Minibinder design against a bacterial GIY-YIG nuclease family protein

The target is a GIY-YIG nuclease family protein from bacteria.

Target sequence: MFPRLQSYQLFIKLSRDSEVQIGKLGLFRFPRGGYIYTGSAKAHMEKRIERHLSKHKKPRWHIDYLLEVKDARITQVARSEISECKLNKKTSGETLANGFGSSDCLNKCGSHLKFTGDT

Starting binder sequence: MSKEEMVIILQKIISILDEMYFILFDKREEKKKELKEDDEEKEKEIDELDDIINDLDDMMNRLYSIIDILLQ

Predicted structure:
């Protein structure tokens, strides 16, 4: 059996401290530095990643609000055969916005966005 | 109904959703190419298509997750 890609990570650099309204989740302060977002895509992974890379889109998911900030950019994309929740649990970093990207998570992971610190 | 039969049905549902996804995705891309300045109506049409396309994608992802559970 050949495992399929099912999850991905966006490596994000925020070049300045920003205060961002994340949809209905709330207003959060994001210090400058690196972030890793872990997402799931089983149907159309490449199209979902392409949408994340687009600069001009109507925000729909929590990650869209962060990526809308002009000081935020995606520096790397990684793809994985392991589940979103397992990949997120293996990812080191600080949770700054509880519930970020995890409203549909069956394992209640808390947050799928992790701050990895300033370089 | 066996788990195998459930998976086959779920795959058929995904296939139907995917056909609609592809049609609407192409339609949205065509409308984006036609978009002119201050065209509020076309911007609304693009936003509506975007919402539906993303809903279909989310639905397919959830159905795939159910299939994964059935095959465990």
């Amino acid at each position: 059996m050949f495992p399929r890609l099912q999850s991905y990570q966006l490596f994000i650099k925020l070049s300045r401290d920003s205060e961002v309204q994340i949809g209905k989740l709330g207003l959060f302060r994001f210090p400058r530095g690196g972030y890793i977002y872990t997402g799931s895509a089983k149907a159309h992974m490449e199209k979902r990643i392409e949408r994340h890379l687009s600069k001009h889109k109507k925000p729909r998911w929590h990650i869209d609000y962060l990526l809308e900030v002009k000081d935020a950019r995606i520096t790397q994309v990684a793809r994985s055969e392991i589940s979103e929740c397992k990949l997120n649990k293996k990812t080191s970093g600080e949770t700054l916005a509880n519930g970020f990207g995890s409203s549909d998570c069956l394992n209640k992971c808390g947050s799928h966005l992790k701050f990895t610190g300033d370089t | 109904m066996s788990k195998e039969e459930m998976v086959i049905i779920l795959q058929k549902i995904i296939s139907i959703l995917d056909e609609m996804y592809f049609i609407l995705f192409d339609k949205r891309e065509e409308k984006k190419k036609e978009l002119k300045e201050d065209d509020e109506e076309k911007e609304k049409e693009i936003d509506e298509l975007d919402d539906i396309i993303n809903d279909l994608d989310d639905m397919m992802n959830r159905l795939y997750s159910i299939i994964d559970i059935l095959l465990q």

All structures and effects on binding described here come from computed models of the complex, not from measurements.

1. The first mutant puts phenylalanine in place of Asn54, which sits on the binder's second helix against target Arg60 and Trp61. It ranks worse than the starting design, which remains the incumbent. The ring also reaches target Arg51 and contacts form elsewhere, but binder Asp58 loses its salt bridges to target Arg48 and Arg60, a loss that probably outweighs the gains.

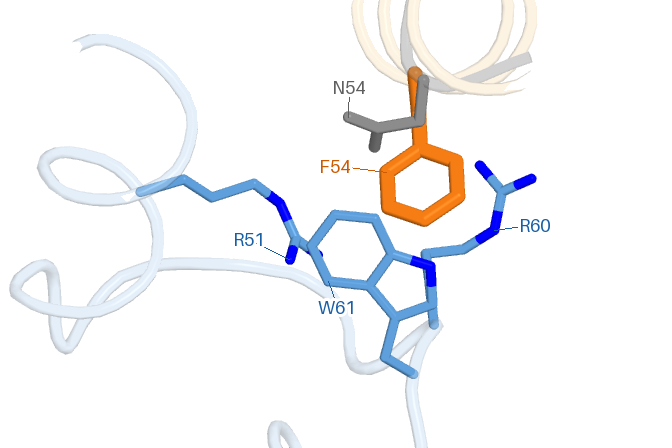
Phenylalanine in place of Asn54, with the old side chain gray, the new one orange, and target Arg51, Arg60 and Trp61 blue. These views use one predicted model apiece and draw its polar contacts as dashes; a bond that most other predictions lack is treated as absent in the text.

2. The first helix takes glutamate in place of Asp18, which hydrogen-bonds to target His44, and glutamine in place of Phe25, which rests on target Lys47. The second takes proline in place of Asp58, the partner of target Arg48 and Arg60. The calculation strongly disfavors this mutant and finds no reliable complex. Proline, which removes the charge and tends to break helices, is a likely contributor.

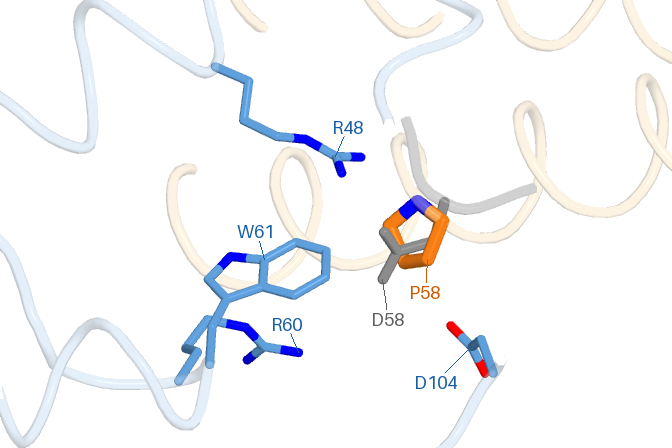
Proline in place of Asp58, with target Arg48, Arg60, Trp61 and Asp104.

3. Phenylalanine in place of Asn54 is paired with glycine in place of Asp55, which forms a salt bridge to target Arg60. The pair ranks far worse, and the binder's placement becomes uncertain. Changing adjacent residues that both meet this arginine may unsettle this part of the starting interface.

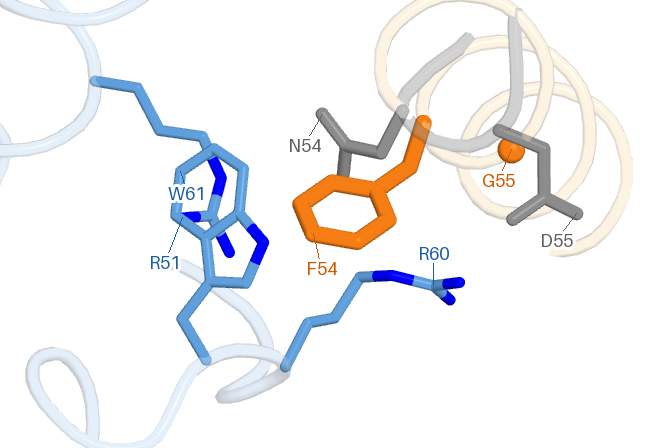
Phenylalanine and glycine in place of Asn54 and Asp55, with target Arg51, Arg60 and Trp61.

4. This mutant has glutamine in place of Asp18, glutamate in place of Tyr21 and tyrosine in place of Ser65. Binder Asp18 and Tyr21 meet target His44, Tyr21 also lies against target Lys47, and Ser65 hydrogen-bonds to target Lys42. It ranks far worse, with no dependable pose. Losing the ring at 21 or adding bulk at 65 could be responsible.

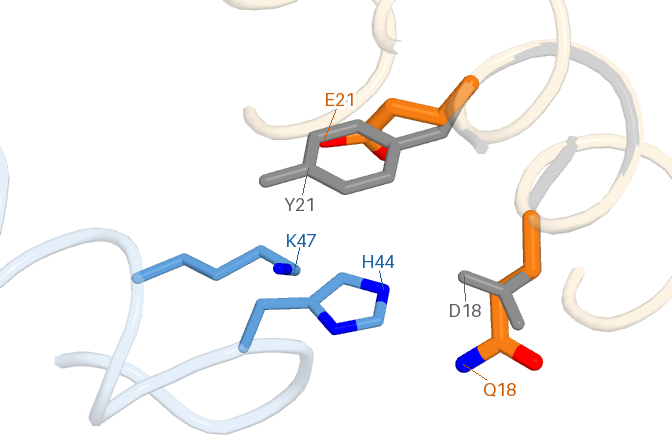
Glutamate and glutamine in place of Tyr21 and Asp18, overlaid on the incumbent's pose with target His44 and Lys47.

5. Glycine in place of Asp55, the acid paired with target Arg60, now comes alone. The calculation disfavors it. Glycine only grazes the arginine, and in this sequence nothing appears to make up for the missing salt bridge.

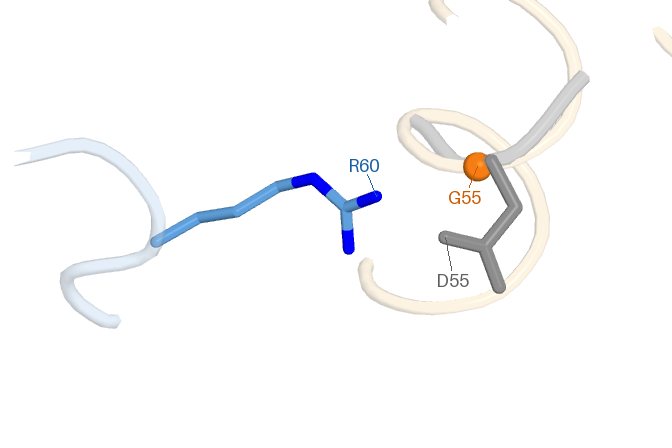
Glycine in place of Asp55, with target Arg60.

6. Threonine in place of Asp18 and tyrosine in place of Ser65 alter the hydrogen-bond partners of target His44 and Lys42, respectively. The result ranks far worse, and no convincing complex emerges. Mutant 4 also changes both positions, which suggests that at least one of these small polar side chains matters.

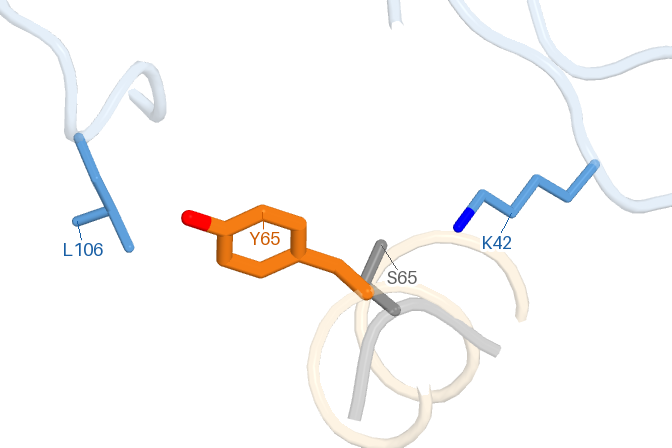
Tyrosine in place of Ser65, with target Lys42 and Leu106.

7. Phenylalanine goes in place of both Tyr21, which lies against target His44 and Lys47, and Asn54, beside target Arg60 and Trp61. Favored by the calculation, this mutant becomes the incumbent. Binder Phe21 keeps the same neighbors, while Phe54 contacts target Lys47, Arg51, Arg60 and Trp61. Binder Asp50 gains a salt bridge to target Arg51, and binder Asn61 reaches target Ala41 and the Ser40 backbone. Only the hydroxyl at 21 separates this from mutant 1, so removing it may let Phe54 settle among the long basic side chains without displacing binder Asp58.

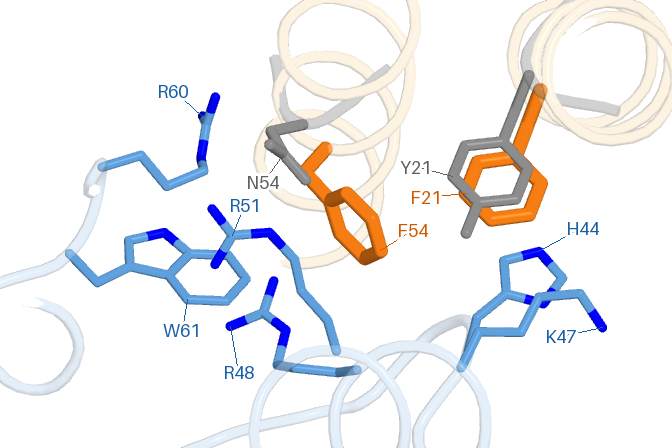
Phenylalanine in place of Asn54 and Tyr21, with target His44, Lys47, Arg48, Arg51, Arg60 and Trp61.

8. Both new rings change, with asparagine in place of Phe21 and tyrosine in place of Phe54, along with leucine in place of Tyr64, which covers target Lys42 and Ala43. The mutant ranks far worse and has no trustworthy pose. Lost aromatic surface at 21 or 64 is a plausible cause, as is the added hydroxyl at 54.

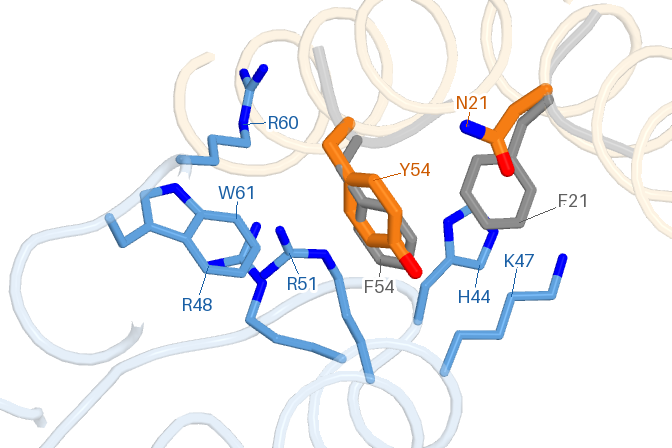
Tyrosine and asparagine in place of Phe54 and Phe21, with target His44, Lys47, Arg48, Arg51, Arg60 and Trp61.

9. The incumbent receives glycine in place of Asp55, which still forms a salt bridge to target Arg60. This ranks better and is carried forward. Glycine hardly reaches the arginine, and binder Phe54 loses contact with it. Binder Asn61 trades hydrogen bonds to the backbone of target Ser40 and Ala43 for bonding and packing with the Ser40 side chain. These shifts do not clearly explain the gain, but the contrast with mutant 5 shows that the effect depends on the surrounding sequence.

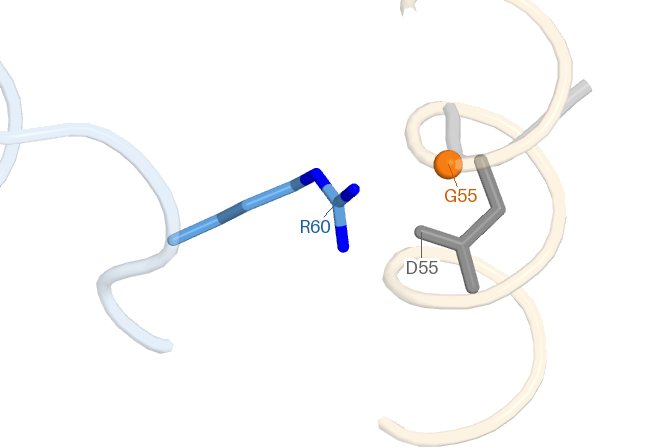
Glycine in place of Asp55, with target Arg60.

10. Asparagine in place of Phe22, which leans on target His44, comes with serine in place of Asp50, the partner of target Arg51, and alanine in place of Gly55, near target Arg60. The combination is strongly disfavored. None of the new residues makes more than a glancing contact, and binder Phe54 shifts from target Lys47 to Arg60. Losing the salt bridge at 50 may let the second helix slip, though no substitution is isolated.

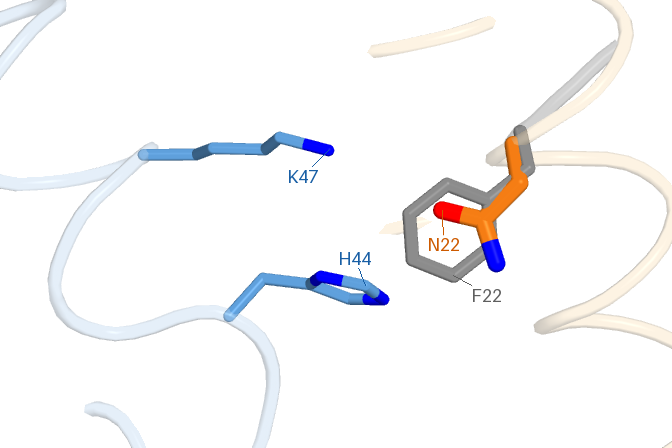
Asparagine in place of Phe22, with target His44 and Lys47.

11. Tyrosine in place of Phe25 adds a hydroxyl to the ring resting on target Lys47. The ranking is essentially unchanged, so the incumbent stays. Tyrosine keeps that contact and hydrogen-bonds to target Glu50, perhaps gaining little because water can satisfy the same groups.

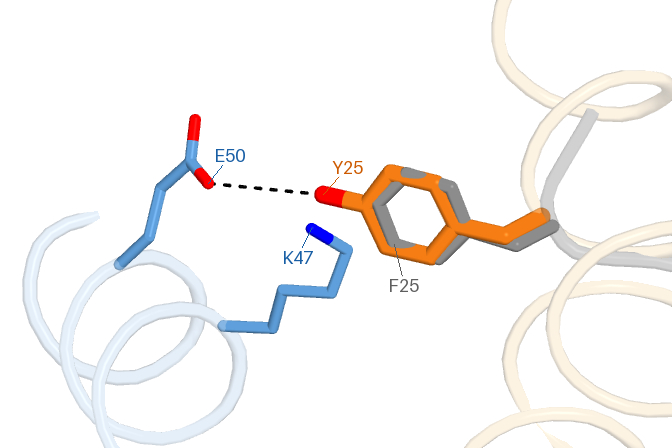
Tyrosine in place of Phe25, with target Lys47 and Glu50.

12. Serine goes in place of Phe22, next to target His44, and leucine in place of Asp58, which pairs with target Arg48 and Arg60 and hydrogen-bonds to target Trp61. This mutant ranks far worse. Serine makes no lasting contact, leucine only brushes the tryptophan, and binder Asp50 loses its salt bridge too. The likelier cause is leucine, which cannot replace a carboxylate between arginines.

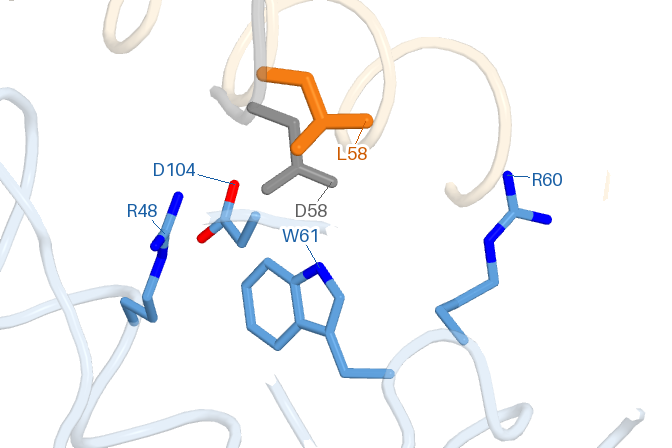
Leucine in place of Asp58, with target Arg48, Arg60, Trp61 and Asp104.

13. Glycine in place of Asp38, in the binder's loop, accompanies lysine in place of Glu43, on its second helix; neither original residue steadily touches the target. The mutant ranks about level with the incumbent and is not kept. Both positions remain off the interface, which probably explains the indifference, although binder Arg62 exchanges its salt bridge to target Asp104 for contact with target Leu106.

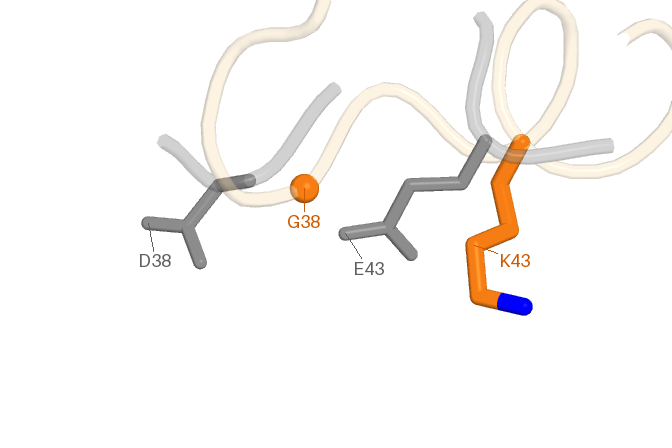
Lysine and glycine in place of Glu43 and Asp38, with no target residue near enough to draw.

14. The second helix takes lysine in place of Asp47, glycine in place of Asp50 and lysine in place of Arg62, whose respective target partners are Lys58, Arg51 and Asp104. The calculation heavily disfavors the set and cannot place the binder reliably. Removing acids and adding positive charge opposite a basic surface probably works against association.

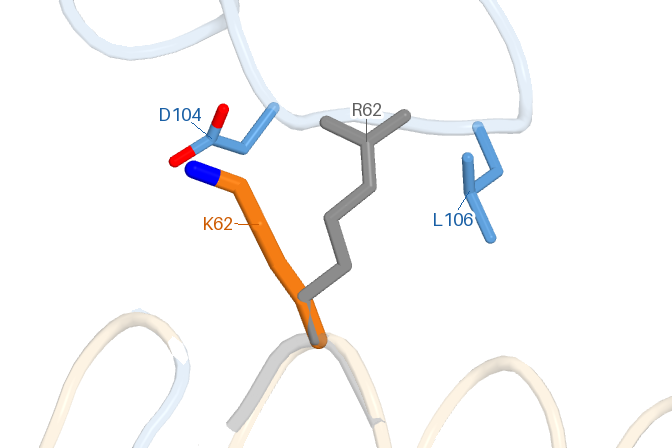
Lysine in place of Arg62, overlaid on the incumbent's pose with target Asp104 and Leu106.

15. Asparagine in place of Phe22 and tyrosine in place of Phe25 change the rings touching target His44 and Lys47, while glycine in place of Glu37 changes a loop residue off the interface. The mutant ranks better and takes over as incumbent. Binder Tyr25 again hydrogen-bonds to target Glu50, Asn22 skims target His44 and Lys47, and Gly37 makes no steady contact. Since tyrosine alone is neutral, the gain seems to need one or both of the others, for reasons the contacts do not reveal.

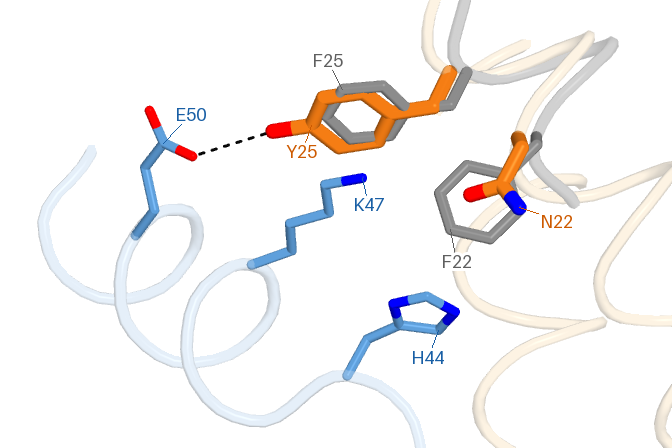
Tyrosine and asparagine in place of Phe25 and Phe22, with target His44, Lys47 and Glu50.

16. This mutant carries glutamine in place of Phe21, glutamate in place of Phe54 and serine in place of Asp57. Both rings touch target Lys47, among other residues, and the aspartate pairs with target Arg48. It ranks far worse, leaving the pose unresolved. Even on this basic surface, polar side chains may be poor replacements for aromatic packing, and the lost acid at 57 could also contribute.

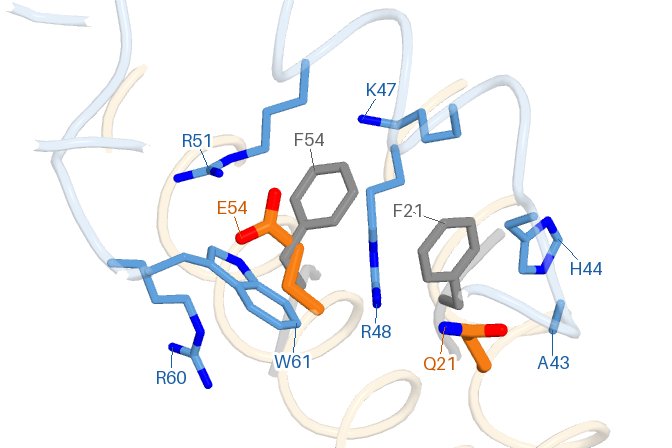
Glutamate and glutamine in place of Phe54 and Phe21, with target Ala43, His44, Lys47, Arg48, Arg51, Arg60 and Trp61.

17. Leucine goes in place of the binder's Lys42, a second-helix residue without a regular target partner. The calculation shows no real preference, and the incumbent is retained. Leucine also stays clear of the target, the likely reason it matters so little.

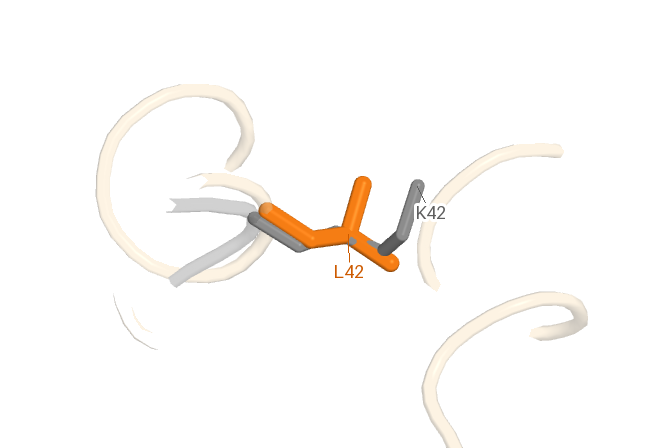
Leucine in place of binder Lys42, with no target residue near enough to draw.

18. Lysine in place of Tyr25 and arginine in place of Phe54 change rings that between them meet target Lys47, Glu50, Arg51 and Trp61. They come with lysine in place of Arg62, now only loosely touching target Ser103, Asp104 and Leu106. The mutant is strongly disfavored, with no credible arrangement of the chains. The new positive charges probably repel the target's own while sacrificing ring packing.

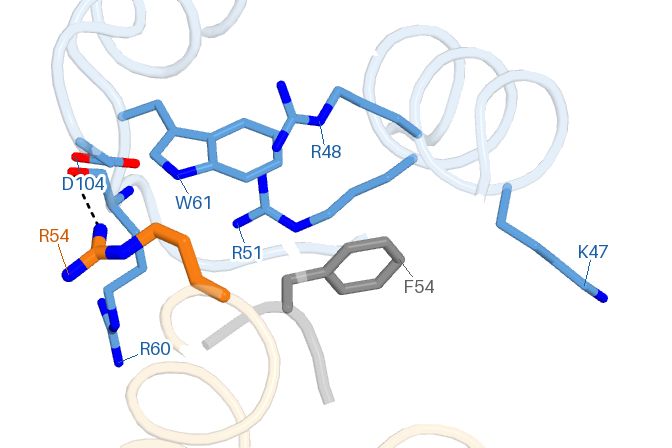
Arginine in place of Phe54, with target Lys47, Arg48, Arg51, Arg60, Trp61 and Asp104.

19. Tyrosine goes in place of Asn61, which hydrogen-bonds to the target's Ser40 side chain and its backbone at Ser40 and Lys42. This single substitution ranks far worse. Tyrosine still bonds to target Ser40 and lies across Ser40, Ala41 and Lys42, but the backbone bonds vanish, as does the bond from binder Ser65 to target Lys42. The ring appears too large for a site that suits a compact amide.

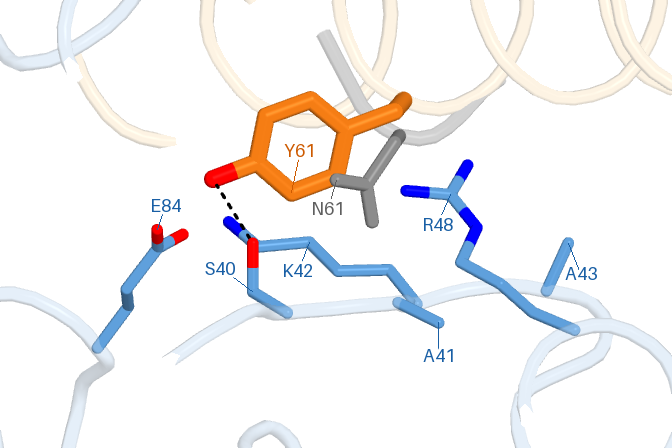
Tyrosine in place of Asn61, with target Ser40, Ala41, Lys42, Ala43, Arg48 and Glu84.

The best design overall is mutant 15, which ranks far better than the start and has a confidently predicted interface. It carries phenylalanine in place of Tyr21 and Asn54, asparagine in place of Phe22, tyrosine in place of Phe25, and glycine in place of Glu37 and Asp55.

Final binder sequence: MSKEEMVIILQKIISILDEMFNILYDKREEKKKELKGDDEEKEKEIDELDDIIFGLDDMMNRLYSIIDILLQ

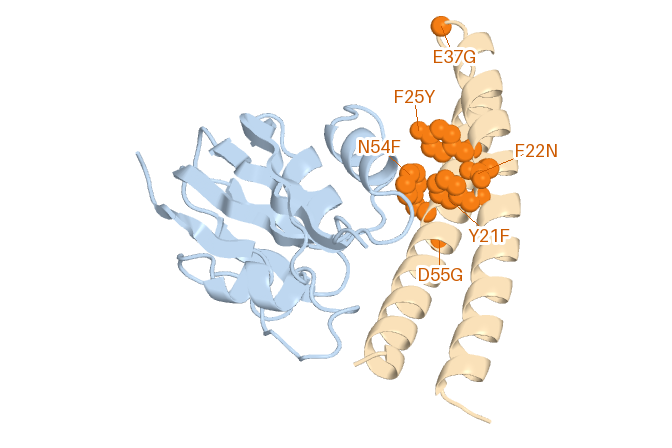
The final complex, with the target pale blue, the binder pale orange and side chains that differ from the start as orange spheres.

Against this target, the predictions favor an acidic helical face interspersed with aromatic rings. Binder Asp50 pairs with target Arg51, binder Asp51, Asp57 and Asp58 with target Arg48 or Arg60, and binder Asp68 with target Lys42. Binder Phe21 covers target His44 and Lys47, while binder Phe54 lies against target Lys47, Arg51 and Trp61 and is favored only in designs that also have Phe21. Position 25 accepts phenylalanine or tyrosine.

Compact polar side chains complete the modelled interface. The clearest case is binder Asn61, which bonds to the target backbone at Ser40 and Lys42. Support for binder Asp18 and Ser65, as for the acids at 50, 57 and 58, comes only from combined substitutions. Binder position 22 does not need a ring, and the tested changes at 38, 42 and 43 make little difference.

The predictions argue against a bulky ring at binder position 61 and, less directly, against positive charge facing the basic patch, polar replacements for the rings at 21 and 54, and proline or leucine at 58. They favor glycine at 55 only with both Phe21 and Phe54 present, so a disfavored substitution can be worth retesting once the interface has changed.